A phenylalanine sits on one of the helices of HypA, a hydrogenase maturation factor, here from a candidate division Zixibacteria bacterium. In the starting model, a 92-residue minibinder gathers hydrophobic side chains around that ring. Every structure here is computed, and every change in binding is a prediction that no measurement has confirmed.

The target sequence: MCGEIMHELALAESIFHIVEKEMTKYPGSKALKVAIKLGALHEIVPDALQFGFDTMTANTSLAGVQLDIERIPIKGRCRNCGHEIVIEDFVFICPDCFSSDIEMTQGDALEITHLEIE

The starting binder: NHHQKIILNMPPTMDEEAIKELEKLSDEELLELAKEVLKEILKRYKKGEENYEYYIYLYIFLYIFMIIRKRRRKRRRKQNKNKKKKKKIKIQ

Predicted structure:
């Protein structure tokens, strides 16, 4: 239970360090927004990630920066019938043919897409 | 779901008096404390020293998170009421 929040905190720290390093390339600029894509397969609690990031940025050069989280849903393709399925409840079964042979095509993204600076 | 399961597993050894003292702090004071606690968590995590003190700091951080989350829910309810009034004025 306690150990699960470390996933969010470790991710927040990674984002913080990446942004901090990138901003050294733009002296005198201030980061306004950090946009990320977060695949649902990672099982990250957005409120916890946001709190961890806000805690890390407080009283630093990144104070006030907005973390913008885009959730990327889990998608797969059934190898038995070829249909595309959206997986919302971690049930990896084709709703059309009930096969468990699913090729995951989306949901593992974890990336910073851009920064907005002034 | 996962979020509800985490909340229900509060540690039984935490002192209720200590919890009440945390709840007296302002959001700014809680954030400052959370920052100091987070430094201790990350320091021990990176060294692989997941001992008793590490878990104490984790529990403190989680309590601060829960306090601030509850206060944000209360403020959001008031803001929604105020936003409803402002929308009325803008439609006029």
């Amino acid at each position: 239970m306690c150990g699960e929040i470390m996933h969010e905190l470790a991710l927040a720290e990674s984002i913080f360090h990446i942004v901090e390093k990138e901003m050294t390339k733009y002296p005198g600029s201030k980061a306004l927004k950090v946009a990320i894509k977060l695949g649902a397969l990672h099982e990250i609690v957005p409120d916890a990630l946001q709190f961890g990031f806000d805690t890390m940025t407080a009283n630093t050069s990144l104070a006030g920066v907005q973390l913008d989280i885009e959730r990327i849903p889990i998608k797969g393709r059934c190898r038995n019938c070829g249909h595309e399925i959206v997986i919302e409840d971690f049930v990896f079964i084709c709703p059309d043919c009930f096969s468990s042979d699913i090729e995951m095509t989306q949901g593992d993204a974890l990336e910073i897409t851009h920064l907005e600076i002034e | 779901n996962h979020h509800q399961k985490i909340i229900l597993n509060m540690p039984p050894t935490m002192d209720e008096e200590a919890i009440k003292e945390l709840e007296k702090l302002s959001d700014e004071e809680l954030l400052e404390l959370a920052k100091e606690v987070l430094k201790e968590i990350l320091k021990r995590y990176k060294k692989g020293e997941e001992n008793y003190e590490y878990y104490i700091y984790l529990y403190i951080f989680l309590y601060i998170f829960m306090i601030i989350r509850k206060r944000r829910r209360k403020r959001r309810r008031k803001q929604n009421k105020n936003k409803k009034k402002k929308k009325k004025i803008k439609i006029q």

The phenylalanine is the target's F51. The binder meets it with helices 3 and 4, which also cover the target's I5, M6, L9 and M56 and form salt bridges to its E13, D47 and D54. Each candidate mutates the working design, meaning the best binder so far, and is compared with it.

## Candidate 1: along helix 3

A34->T, K35->L and Y45->F arrive together. A34 rests against target F51, K35 hydrogen-bonds to the backbone of target M56 and A58, and Y45 lies on target M6. The candidate underperforms badly in silico.

T34 adds contact with target T55 and F45 stays on M6, while L35 touches target T55 and N59 without the hydrogen bonds. Leucine has no side-chain donor, which may matter, though the three effects cannot be separated.

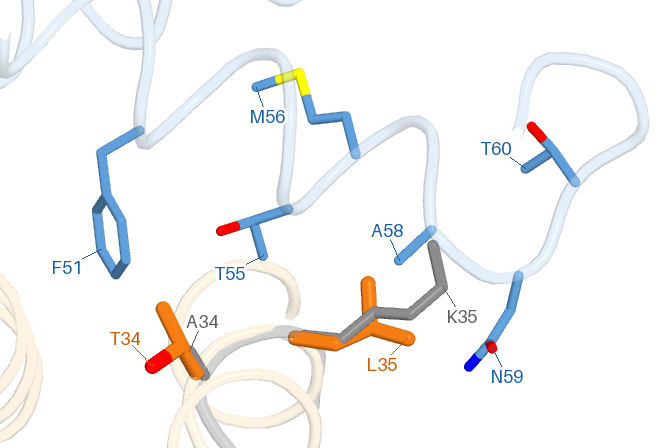
K35->L and A34->T near target F51, T55, M56, A58 and N59, with old side chains in gray, new ones in orange and target residues in blue. In every panel, a dashed line is a polar contact in that particular model; the text goes by what most predictions agree on, which may be fewer bonds.

## Candidate 2: glycine at 34

A34->G removes the methyl group that meets target F51. Binding is predicted to be worse.

G34 only grazes target T55. Binder F61 gains contact with T55, but K35 loses its hydrogen bond to target M56. The methyl probably helps seat the helix, and glycine also makes helices less stable.

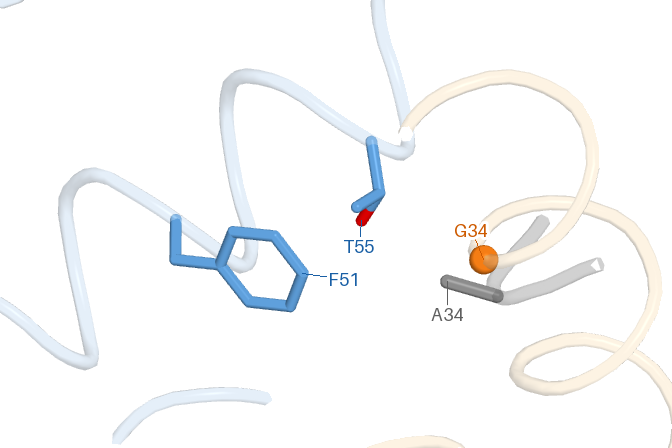
A34->G beside target F51 and T55.

## Candidate 3: isoleucine at 58

L58->I reshapes a helix 4 residue that touches target C2. The prediction is essentially unchanged.

I58 keeps C2 and reaches target M6, and binder Y55 also meets C2. This spot seems to accept either isomer, and the added contacts earn no place in the working design.

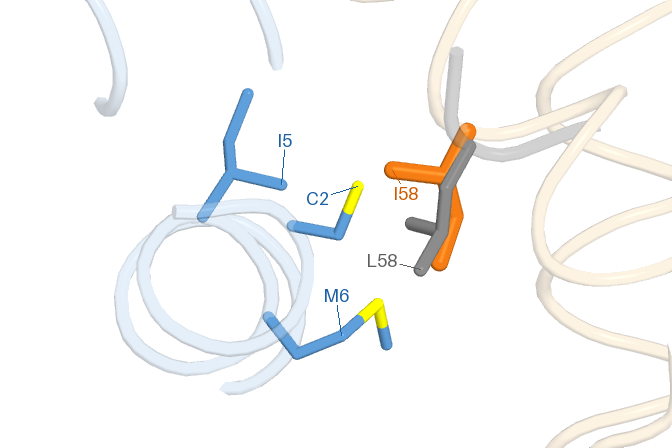
L58->I with target C2, I5 and M6.

## Candidate 4: tryptophan at 61

F61->W enlarges the helix 4 ring that lies among target I5, L9 and F51. It underperforms in silico.

W61 keeps those partners and adds target G52, while binder L58 picks up target I5. The contacts alone do not explain the loss, though the double ring may be a tight fit.

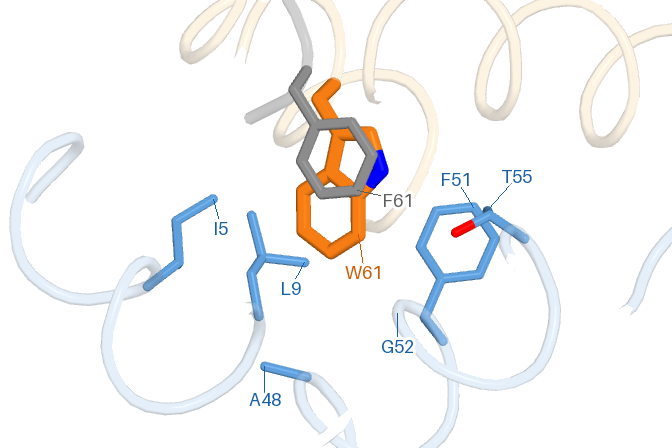
W61 replacing F61 among target I5, L9, F51 and G52.

## Candidate 5: tryptophan at 38

L38->W replaces the helix 3 leucine nestled against target L9 and M56. This candidate is predicted to bind far worse.

The model cannot place the binder reliably, so there are no new contacts to read. Tryptophan is plausibly too bulky for the space.

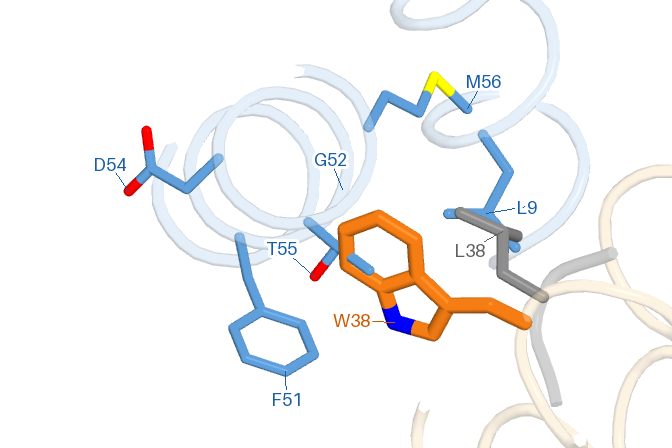
L38->W, with the variant laid onto the earlier pose near target L9, G52, T55 and M56.

## Candidate 6: phenylalanine at 38

L38->F offers target L9 and M56 a single aromatic ring in place of leucine. It underperforms by a wide margin in silico.

F38 touches both residues, and binder K35 gains contact with target T55. Touching the same neighbors is evidently not enough, and a flat, rigid ring may fit them poorly.

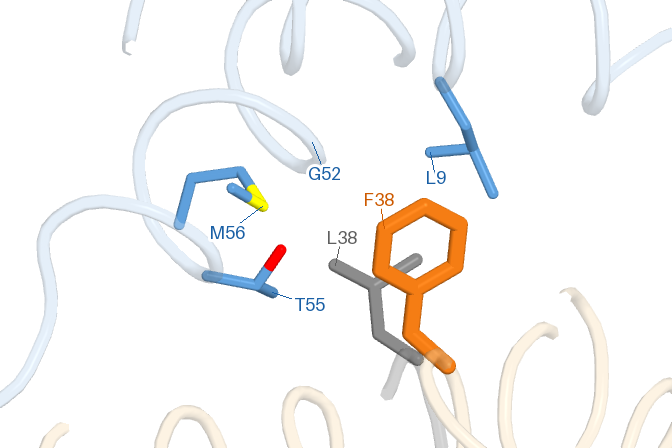
L38->F against target L9, G52, T55 and M56.

## Candidate 7: isoleucine at 38

L38->I keeps the size of the side chain facing target L9 and M56 but moves its branch toward the backbone. The result is worse predicted binding.

I38 holds both contacts and adds target T55, and binder I41 reaches L9. However, K35 loses its hydrogen bond to M56. Shape seems to matter here even at constant volume.

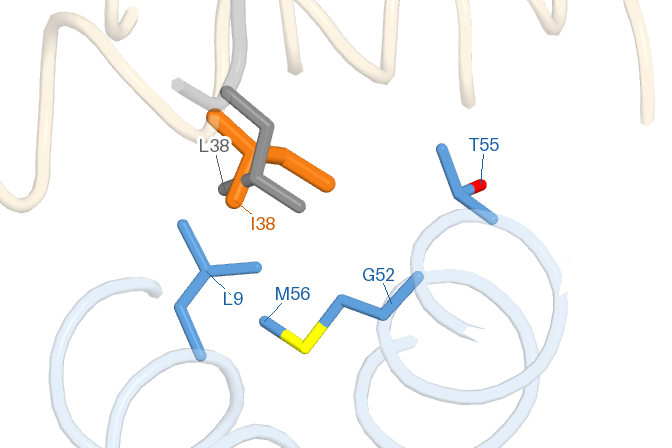
L38->I with target L9, T55 and M56.

## Candidate 8: arginine at 38

L38->R puts a positive charge where leucine meets target L9 and M56. The candidate underperforms in silico.

The binder adopts a different pose, with R38 forming a salt bridge to target E8 and a hydrogen bond to the backbone of target E43. The hydrophobic patch probably cannot satisfy a charge, and the working design keeps L38.

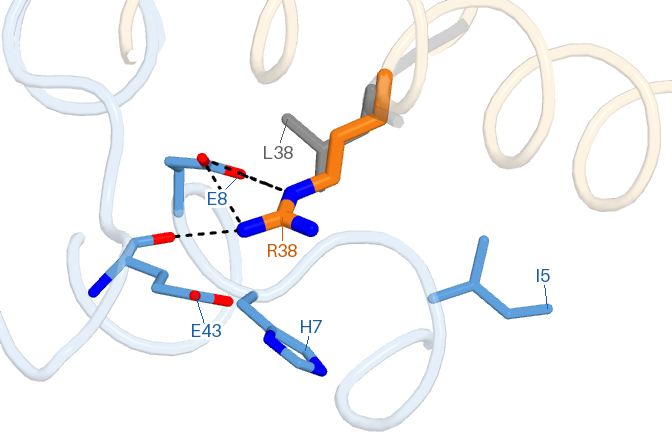
L38->R near target I5, H7, E8 and E43, with the old binder laid onto the new pose.

## Candidate 9: positions 35, 42 and 65

This candidate combines K35->M, L42->D and F65->Y. K35 bonds to the target backbone at M56 and A58, L42 brushes target M6 and E13, and F65 on helix 4 covers target D47, A48 and F51. Predicted binding is much worse.

Y65 keeps its partners, but M35 trades the hydrogen bonds for contact with target T55, and D42 finds no lasting partner. Binder L38 lets go of M56, and I41 and Y45 let go of M6. An aspartate near the acidic E13 could help push helix 3 away, but no mutation is isolated.

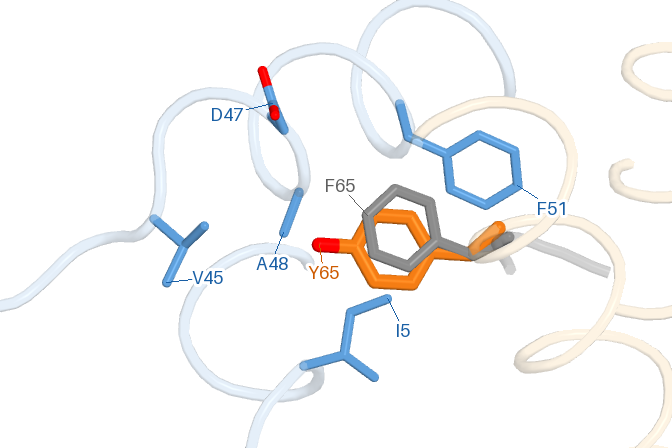
F65->Y beside target D47, A48 and F51.

## Candidate 10: leucine at 59

Y59->L changes a helix 4 residue with no consistent contact to the target. It performs about the same in silico.

L59 reaches target C2. As in candidate 3, more contact there seems to count for little, and the mutation is not kept.

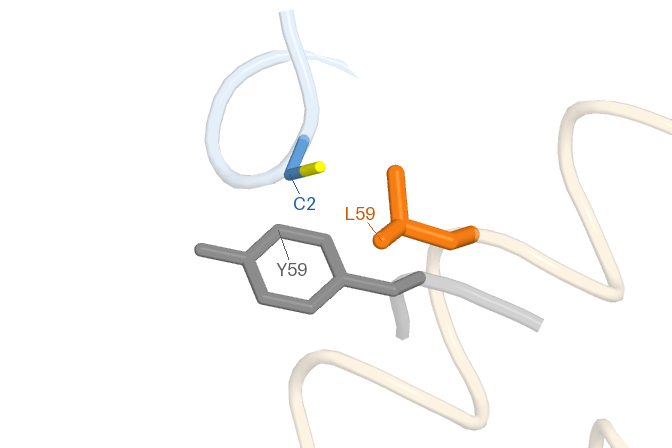
Y59->L next to target C2.

## Candidate 11: positions 35, 41 and 61

K35->L, I41->N and F61->Q alter the lysine bonded to the target backbone, the isoleucine on target M6 and the ring among target I5, L9 and F51. The combination is predicted to bind far worse.

No trustworthy pose emerges. Losing the hydrogen bonds while turning two hydrophobic contacts polar probably removes too much at once.

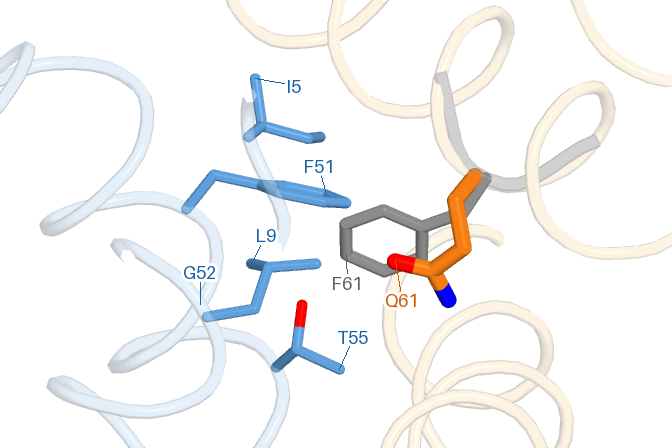
F61->Q with target I5, L9, F51, G52 and T55.

## Candidate 12: glutamate at 65

F65->E swaps the ring covering target D47, A48 and F51 for an acid. It underperforms severely in silico.

Again the model settles on no dependable arrangement. Glutamate would give up the aromatic packing and put a negative charge near D47, and either could be costly.

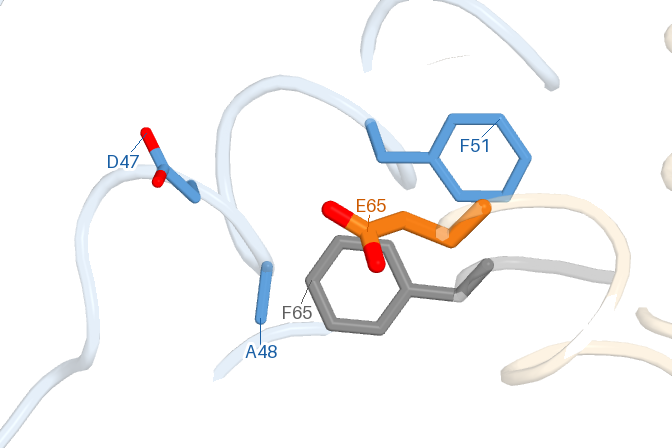
F65->E near target D47, A48 and F51.

## Candidate 13: leucine at 64

I64->L alters another helix 4 residue that leans on target F51. It outperforms in silico and becomes the working design.

L64 only skims F51, so extra contact does not explain the gain. Leucine favors helices more than isoleucine does, and it may also leave its neighbors more room around the ring.

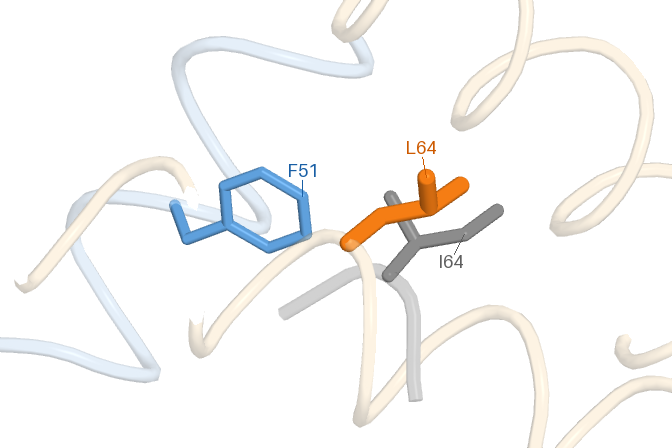
I64->L beside target F51.

## Candidate 14: methionine at 42

L42->M lengthens a helix 3 side chain in light contact with target M6 and E13. Predicted binding holds level.

M42 is just as loosely engaged, suggesting that either hydrophobic residue serves at this edge. The working design keeps L42.

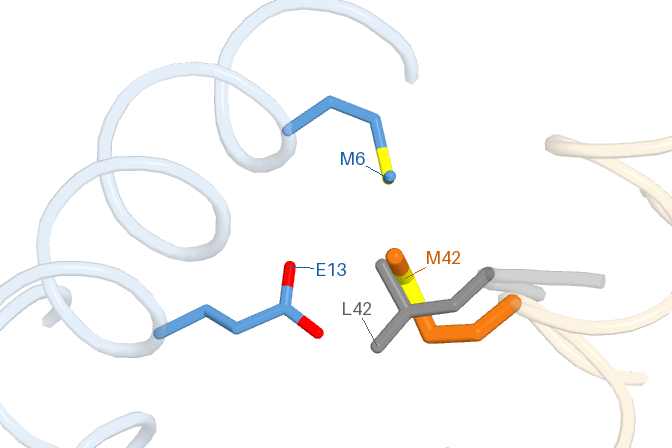
L42->M with target M6 and E13.

## Candidate 15: positions 32, 61 and 63

E32->L, F61->Y and Y63->R come as a set. E32 on helix 3 grazes target N59, F61 sits among target I5, L9 and F51, and Y63 on helix 4 has no regular target partner. The candidate is predicted to bind better, and all three mutations enter the working design.

Binder L32 settles against N59, Y61 keeps the phenylalanine's partners, and R63 stays clear of the target. Closer packing at N59 may help, but no single mutation can claim the gain.

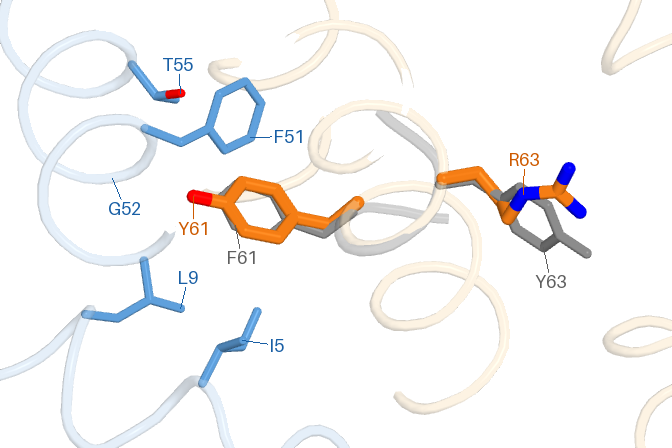
F61->Y and Y63->R, shown with target I5, L9, F51, G52 and T55.

## Candidate 16: serine at 45

Y45->S removes the helix 3 ring lying on target M6. The computed result is about even.

S45 hardly reaches M6, while binder A34 gains contact with target T55. The ring appears dispensable, though with no advantage to serine, Y45 stays.

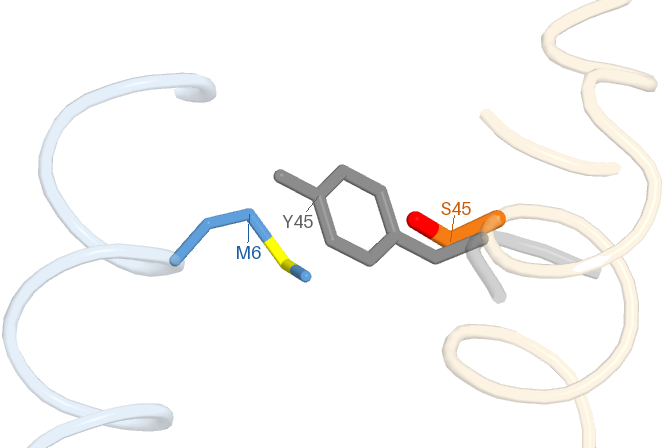
Y45->S beside target M6.

## Candidate 17: positions 38, 61 and 68

The mutations are L38->A, Y61->Q and I68->M. In the working design, L38 touches target L9, T55 and M56, Y61 touches target I5, L9 and F51, and I68 on helix 4 rests on F51. The candidate underperforms heavily in silico.

The pose shifts, A38 retains only L9, and Q61 and M68 lose their hold. Binder L31 and K35 gain target T55 and I41 gains L9, but L62 leaves I5 and F65 leaves D47 and A48. Together, the mutations likely hollow out the hydrophobic center.

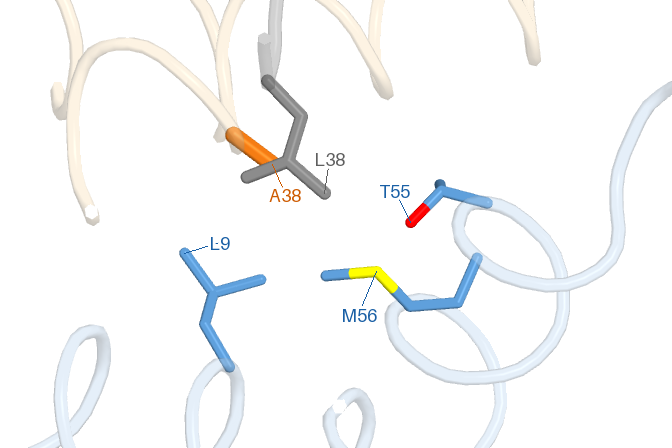
L38->A with target L9, T55 and M56.

## Candidate 18: positions 68, 69 and 87

I68->L, R69->N and K87->F span helix 4 and the binder's C-terminal strand. I68 meets target F51, R69 lies against target D47, and K87 makes a backbone-to-backbone hydrogen bond with target I117. Binding is predicted to be far worse.

L68 still touches F51, N69 hydrogen-bonds to D47, and F87 keeps the backbone bond while adding side-chain contact with I117. These contacts do not account for the drop. Losing two positive charges against an acidic target is one possibility.

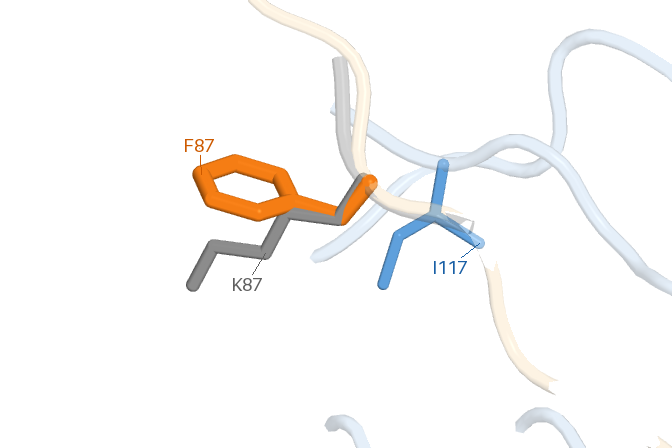
K87->F next to target I117.

## What HypA wants from a binder

The best design overall is candidate 15, which carries E32->L, F61->Y, Y63->R and I64->L. It is predicted to bind far better than the start, with a confidently modelled interface.

Its sequence: NHHQKIILNMPPTMDEEAIKELEKLSDEELLLLAKEVLKEILKRYKKGEENYEYYIYLYIYLRLFMIIRKRRRKRRRKQNKNKKKKKKIKIQ

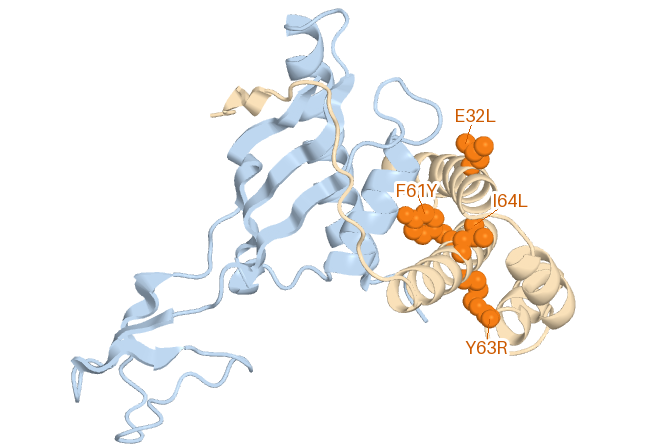
The final complex, with the target in pale blue, the binder in pale orange and side chains that differ from the start as orange spheres.

The predictions favor a closely fitted hydrophobic center over target F51, I5, L9 and M56. On the binder, that means leucine at 38, a single aromatic ring at 61, phenylalanine at 65, alanine over glycine at 34 and leucine over isoleucine at 64. L31 and I68 complete the packing around F51. Positions 42, 45, 58 and 59, near target C2 and M6, each tolerate the single substitution tried.

Around that center, the favored model uses positive side chains. Binder K35 bonds to the backbone of target M56 and A58, while K46, R72 and R73 pair with target E13, D54 and D47, respectively. The binder's tail adds backbone hydrogen bonds from K87 and I89 to target I117 and L115. None of these positions is tested alone, so their individual value is less certain.

The predictions argue against aromatic bulk, a shifted branch or a charge at 38, tryptophan at 61 and an acid at 65. Combinations that remove K35 or make the center polar also fare badly. In these models, a well-fitting side chain appears to matter more than one that simply touches more of the target.